The target is a bacterial addiction module toxin of the HicA family: MPKRLNAREIEAFLKKGGFVLVSQEGSHRKWMNRSTGRMVIVPMHQGKELPIGTMMSIIKGSGLSKDFFGL

The starting binder is an antibody Fv, with a heavy and a light variable domain: VH: QVKLVESGGGVVQPGRSLRLSCEASGFTFSITGIHWVRQAPGKGLEWVAVIGDDGDEKYYADSVKGRFTISRDNSKNTVFMQMDSLRAEDTAVYYCHREIYEDGVYEDYWGQGTLVTVSS VL: DIQMTQSPSTLSASVGDRVTITCRASQFIDIDLAWYQQKPGKAPKLLIYKASNLSSGVPSRFSGSGSETHFTLTISSLQPDDVATYYCQELEKLPATFGQGTKVEIK

Residues are numbered sequentially along each chain. The site on the target runs from helical K15 and K16, across strand residues including V20, L21, V22, M32 and M39, to a loop carrying R34, S35 and T36. All structures here are modeled, and every verdict on binding is a prediction drawn from those models, with nothing measured.

## Design 1: Heavy-chain 59 and 101

What happens when two heavy-chain tyrosines become charged, in Y59->R/Y101->D? Predicted affinity is far lower than for the starting design. Y59 originally lies against target V22, K30 and M32, and Y101 against target G17 and G18. The variant has no reliable placement on the target, so its contacts are unknown, but charged groups are plausibly poor replacements for these broad rings.

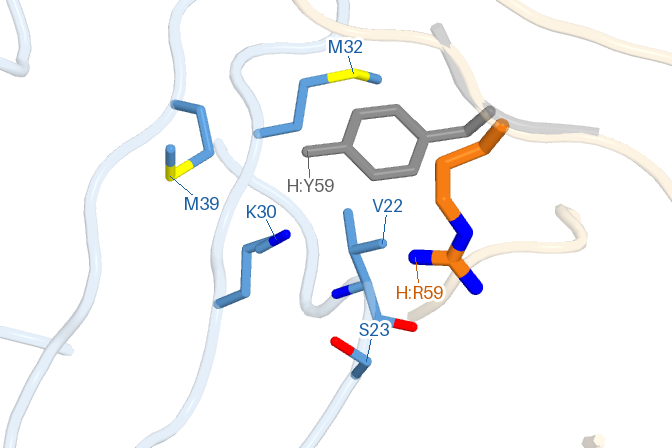
Heavy-chain Y59->R is overlaid on the earlier pose near target V22, K30 and M32, with the old side chain gray, the new one orange and the target blue. Each close-up shows one of several predicted models, with close polar atoms joined by dashes; only those that persist from model to model count as bonds in the text.

## Design 2: Light-chain 91 and 92

How does light-chain L91->T/E92->R fare? It is computed to be strongly unfavorable, and the model cannot settle on a binding mode. In the starting design, L91 rests against target R34, while E92 forms a salt bridge with target K15 and a backbone hydrogen bond with target L21. Arginine would turn that attraction to K15 into repulsion, although the smaller threonine may also hurt.

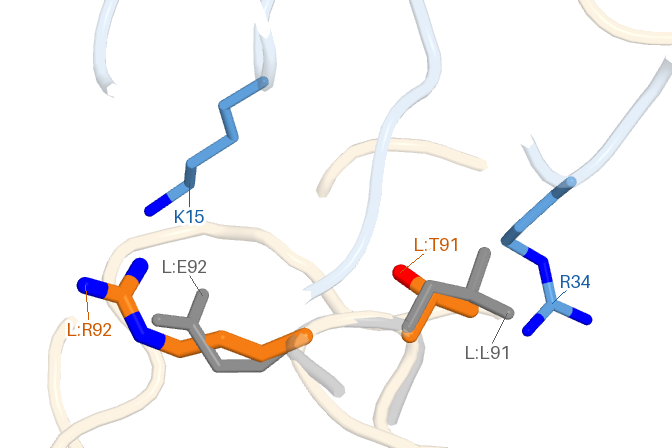
Light-chain L91->T/E92->R is overlaid on the earlier pose beside target K15 and R34.

## Design 3: Heavy-chain 52 and light-chain 32

What about heavy-chain G52->Q with light-chain D32->M? Predicted affinity is much lower. G52 only grazes target T36 and G37, and D32 pairs with the charge of target K15. The new complex is too uncertain to read, but glutamine could crowd the target loop, and methionine cannot form a salt bridge.

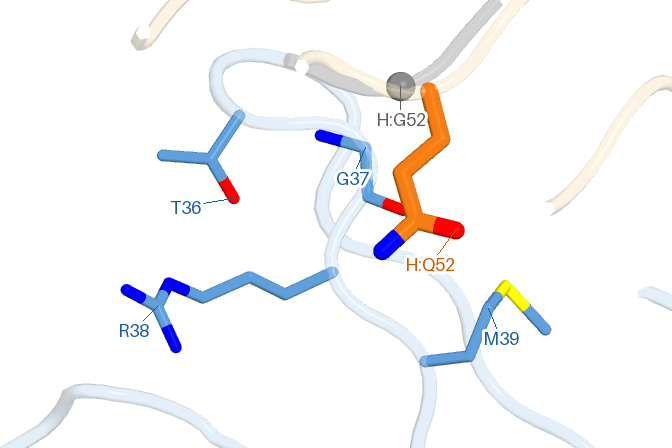
Heavy-chain G52->Q is shown with target T36, G37, R38 and M39.

## Design 4: Heavy-chain 52 and light-chain 94

Does heavy-chain G52->N with light-chain L94->G help? The pair is computed to be unfavorable, with no dependable pose. L94 normally covers target V20 and V22 and hydrogen-bonds to target L21, backbone to backbone. Glycine removes that hydrophobic cover and may loosen the loop, while asparagine adds bulk near target T36. Either could be responsible.

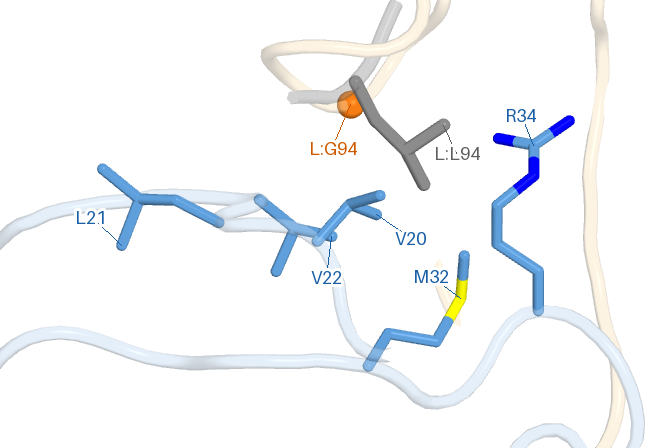
Light-chain L94->G is shown with target V20, L21, V22, M32 and R34.

## Design 5: Heavy-chain 59 and 99

Can the heavy chain take Y59->W/E99->D? Predicted affinity is lower, and the binder's position is uncertain. The original E99 lies along target R34, forms a salt bridge with it and hydrogen-bonds through its backbone to target S35. Aspartate keeps the charge with less reach, while tryptophan may be too large for the surface around target V22 and M32.

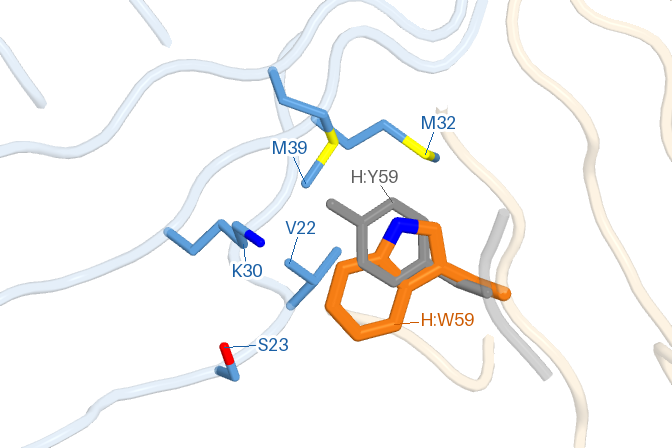
Heavy-chain Y59->W is shown with target V22, S23, K30, M32 and M39.

## Design 6: Heavy-chain 33 and 101

What do the glutamates of heavy-chain G33->E/Y101->E do? They are computed to be highly unfavorable, and no trustworthy complex emerges. G33 sits close enough to target S35 for their backbones to hydrogen-bond, so a long side chain may not fit. Glutamate at 101 also gives up the ring that lies on target G17 and G18.

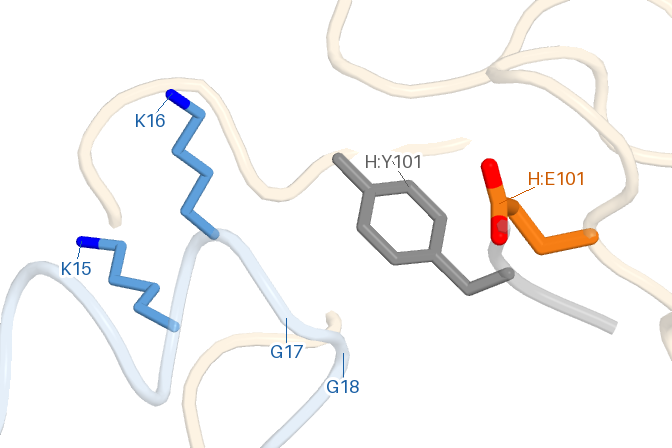
Heavy-chain Y101->E is overlaid on the earlier pose near target K15, K16, G17 and G18.

## Design 7: Heavy-chain 52

How does heavy-chain G52->H do alone? Predicted affinity is far lower, again without a well-defined pose. This time the loss belongs to one substitution. Together with the glutamine and asparagine variants, it suggests that glycine's faint contact with target T36 and G37 reflects a tight space, or that the antibody loop needs glycine's flexibility.

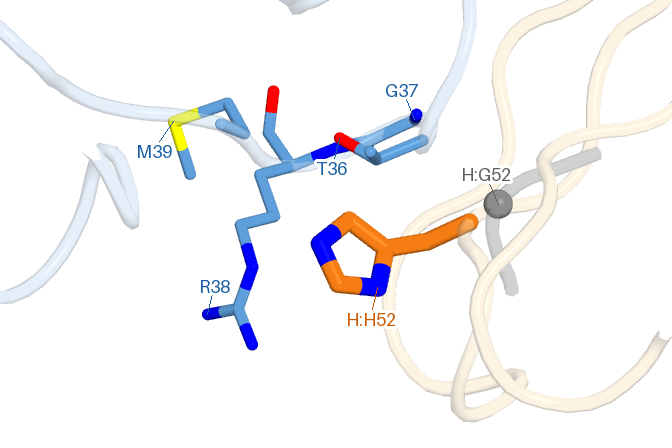
Heavy-chain G52->H is shown with target T36, G37, R38 and M39.

## Design 8: Heavy-chain 57 and light-chain 93

What comes of heavy-chain E57->D with light-chain K93->R? The pair is computed to be favorable and becomes the running best. E57 simply touches target M39, whereas the shorter D57 also hydrogen-bonds to its backbone. R93 keeps the lysine's contact with target L21 and adds a hydrogen bond from its own backbone to target R34.

The new bonds plausibly outweigh the contacts lost elsewhere: heavy-chain Y59 with target K30, heavy-chain Y101 with target G17, and light-chain L91 with target R34. Neither substitution can be credited alone.

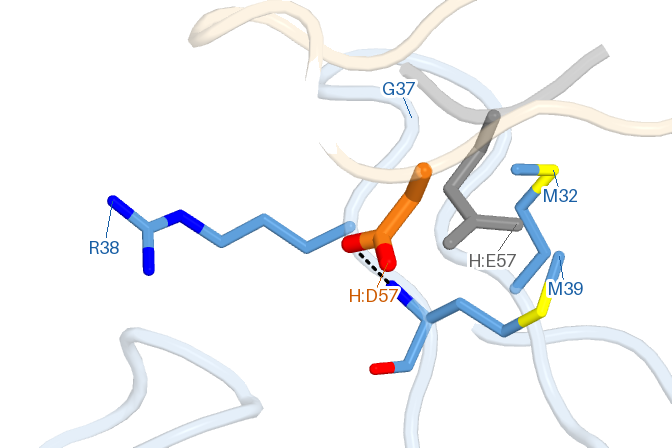
Heavy-chain E57->D is shown with target M32, G37, R38 and M39.

## Design 9: Heavy-chain 59

With those substitutions in place, what does heavy-chain Y59->L do? Predicted affinity is much higher, making this the running best. The tyrosine contacts target V22 and M39, while leucine settles against V22 and M32. Nearby, light-chain L94 trades contact with target V22 for target R34. A compact, nonpolar side chain seems to fit this hydrophobic patch better than a large ring or a charge.

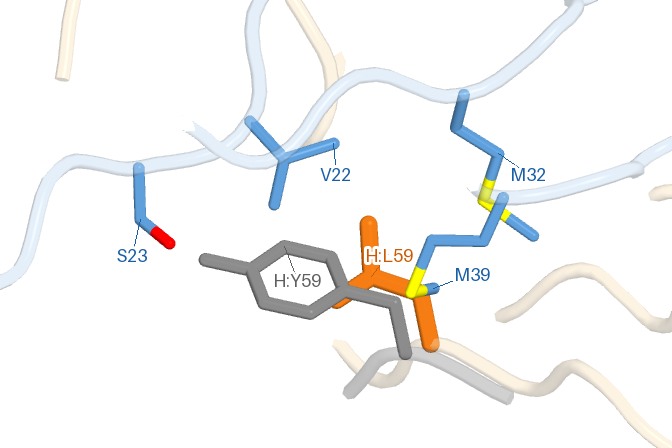
Heavy-chain Y59->L is shown with target V22, S23, M32 and M39.

## Design 10: Heavy-chain 32

Does heavy-chain T32->S matter? Predicted affinity is essentially unchanged, so the running best keeps threonine. Both residues merely brush target S35 and T36, and the missing methyl group apparently contributes little.

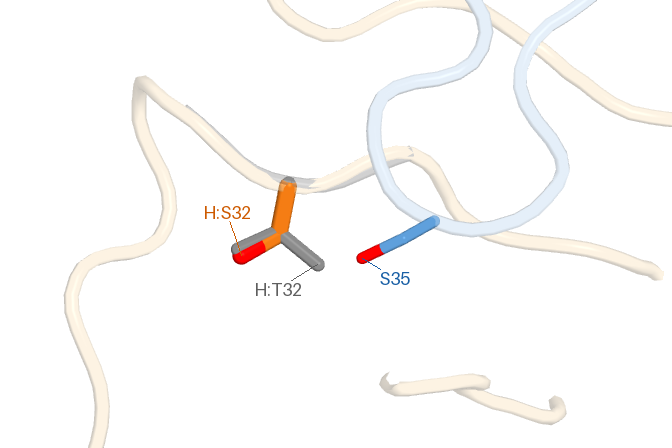
Heavy-chain T32->S is shown beside target S35.

## Design 11: Heavy-chain 99 and light-chain 93

How does heavy-chain E99->D combine with light-chain R93->Y? The result is computed to be unfavorable. D99 retains the salt bridge to target R34 and the bond to target S35, but no longer lies along the arginine. Y93 still touches target L21 but lacks the backbone bond to R34, and light-chain L94 also loses contact with R34. A looser fit around that arginine is a likely explanation.

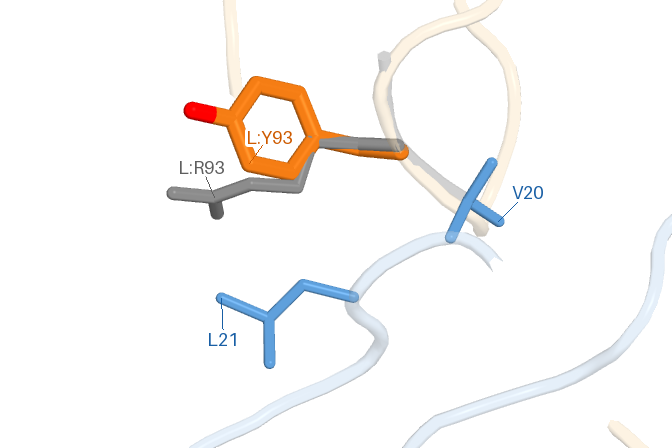
Light-chain R93->Y is shown with target V20 and L21.

## Design 12: Heavy-chain 33 and light-chain 91

What follows from heavy-chain G33->A with light-chain L91->A? Predicted affinity is far lower. In the running best, G33 hydrogen-bonds to the backbones of target S35 and T36, and L91 has regained its contact with target R34. A33 keeps the S35 bond but only presses against T36, while A91 scarcely reaches R34.

Light-chain R93 also loses its bond to R34, and light-chain L94 leaves target M32. New links from heavy-chain Y106 to target R34 and light-chain D30 to target K15 evidently do not compensate.

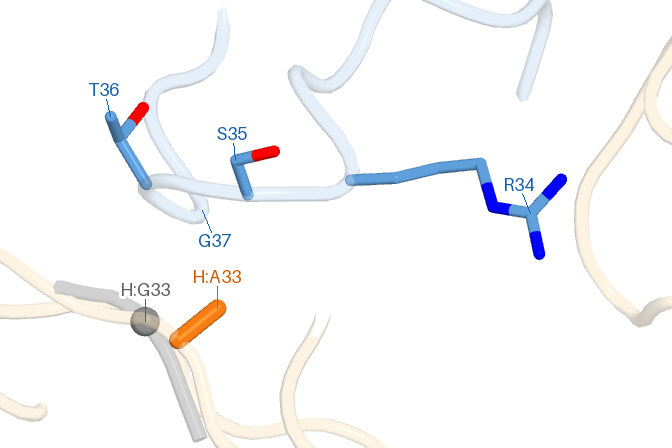
Heavy-chain G33->A is shown with target R34, S35, T36 and G37.

## Design 13: Light-chain 91 and 93

What changes with light-chain L91->I/R93->F? The pair is computed to be about neutral and is not carried forward. Isoleucine rests on target R34 as leucine does. Phenylalanine preserves both the contact with target L21 and the backbone bond to R34, suggesting that position 93 does not need a positive charge.

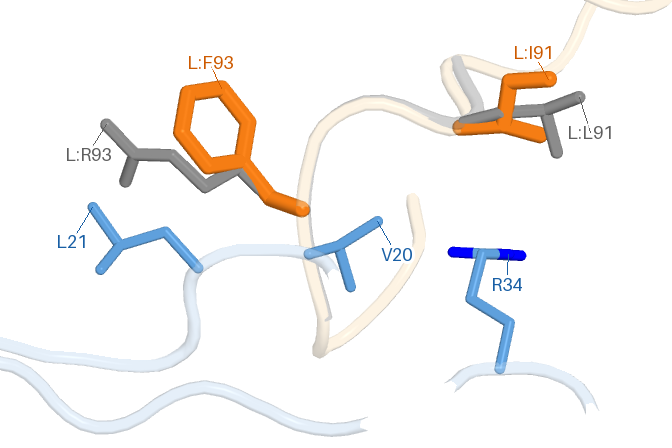
Light-chain L91->I/R93->F is shown with target V20, L21 and R34.

## Design 14: Light-chain 94

Is there room for light-chain L94->Y? This substitution is computed to be strongly unfavorable. Leucine touches target V20, M32 and R34. Tyrosine keeps V20, M32 and the backbone bond to target L21, but exchanges R34 for V22, and neighboring light-chain R93 loses its bond to R34.

Contacts appear elsewhere, including heavy-chain Y101 with target G17 and light-chain D30 with target K15. The ring probably disturbs the fit around R34 more than these can repay.

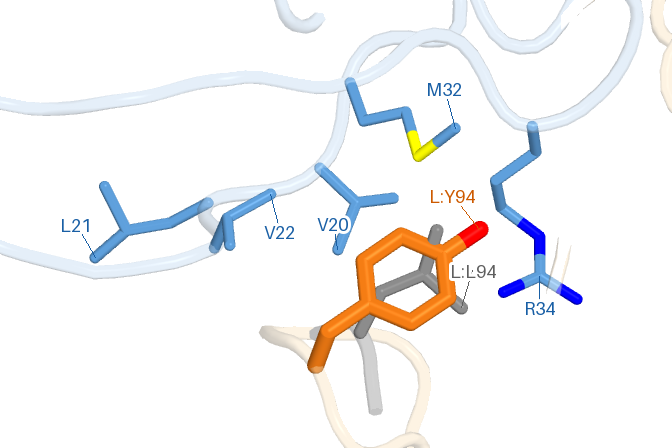
Light-chain L94->Y is shown with target V20, L21, V22, M32 and R34.

## Design 15: Light-chain 93

What if light-chain R93->K restores the original lysine? Predicted affinity stays about level, and the running best retains arginine. Lysine loses contact with target L21 but keeps the backbone bond to target R34. That bond therefore does not require arginine, hinting that heavy-chain D57 may have mattered more in design 8.

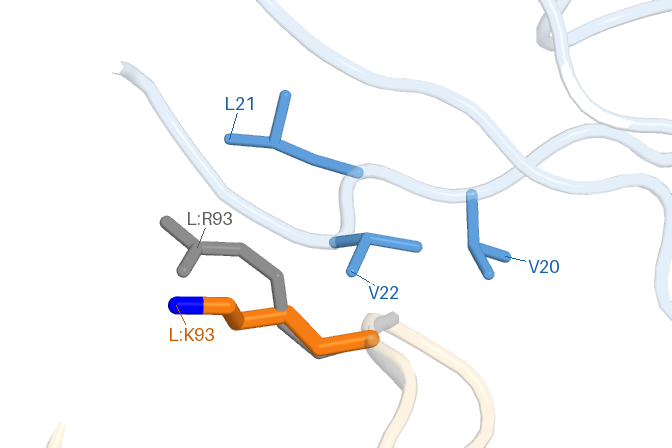
Light-chain R93->K is shown with target V20, L21 and V22.

## Design 16: Heavy-chain 57 and 59

How does heavy-chain D57->E/L59->I compare? Predicted affinity is lower. Glutamate still touches target M39 but loses the hydrogen bond to its backbone. Isoleucine keeps target V22 and M32 and adds M39, while light-chain D30 gains a salt bridge with target K15. The missing hydrogen bond is a reasonable suspect, though isoleucine's different branching could contribute.

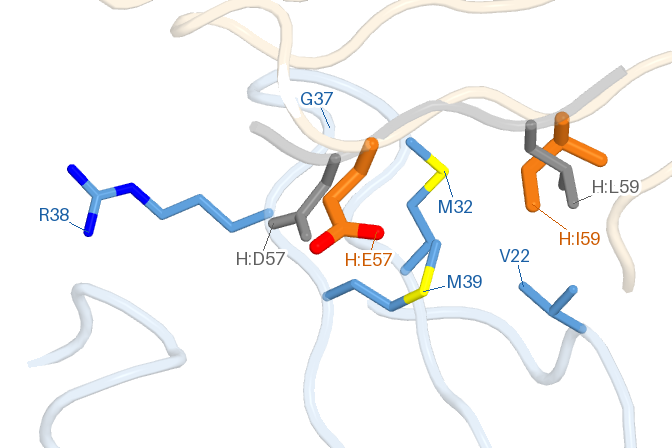
Heavy-chain D57->E/L59->I is shown with target V22, M32, G37, R38 and M39.

## Design 17: Heavy-chain 56 and light-chain 96

What is the effect of heavy-chain D56->R with light-chain A96->S? The pair is computed to be favorable and becomes the running best. Neither residue at 56 makes lasting contact with the target. At 96, alanine hardly meets target R34, whereas serine, with its added hydroxyl, hydrogen-bonds to it. That bond is the visible explanation, but an indirect effect of R56 cannot be excluded.

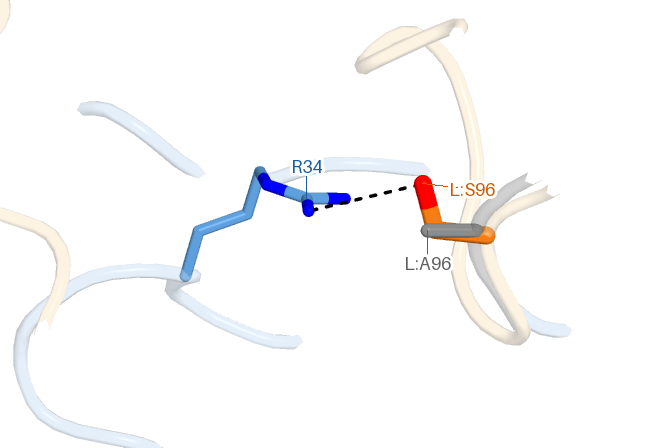
Light-chain A96->S is shown beside target R34.

## What the predictions favor

Design 17 is the best overall, with a confidently modeled interface and much higher predicted affinity than the start. It carries heavy-chain D56->R/E57->D/Y59->L and light-chain K93->R/A96->S: VH: QVKLVESGGGVVQPGRSLRLSCEASGFTFSITGIHWVRQAPGKGLEWVAVIGDDGRDKLYADSVKGRFTISRDNSKNTVFMQMDSLRAEDTAVYYCHREIYEDGVYEDYWGQGTLVTVSS VL: DIQMTQSPSTLSASVGDRVTITCRASQFIDIDLAWYQQKPGKAPKLLIYKASNLSSGVPSRFSGSGSETHFTLTISSLQPDDVATYYCQELERLPSTFGQGTKVEIK

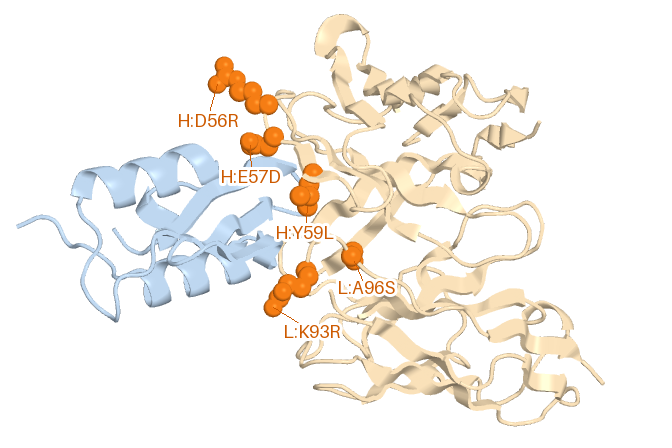
The final complex is shown with the target pale blue, the binder pale orange and the substituted side chains as orange spheres.

The predictions favor a binder that closely surrounds target R34. Heavy-chain E99 supplies the opposite charge, light-chain L91 and L94 provide nonpolar walls, and hydrogen bonds come from heavy-chain H35, light-chain S96 and the backbone of light-chain 93, where arginine, lysine or phenylalanine can serve.

Beside it, the target's V20, V22 and M32 patch suits medium-sized hydrophobic side chains, especially leucine at heavy-chain 59 and light-chain 94. The target's S35 to G37 loop appears to need glycine at heavy-chain 33 and 52. At the edges, the favored designs keep acidic partners: heavy-chain D57 for the target M39 backbone, heavy-chain D53 for target R38 and light-chain E92 for target K15.

The clearest things to avoid are bulk at heavy-chain 52 and tyrosine at light-chain 94. Paired substitutions also argue, less directly, against enlarging heavy-chain G33, shortening heavy-chain E99 or light-chain L91, making heavy-chain Y101 acidic, or removing the negative charges facing target K15.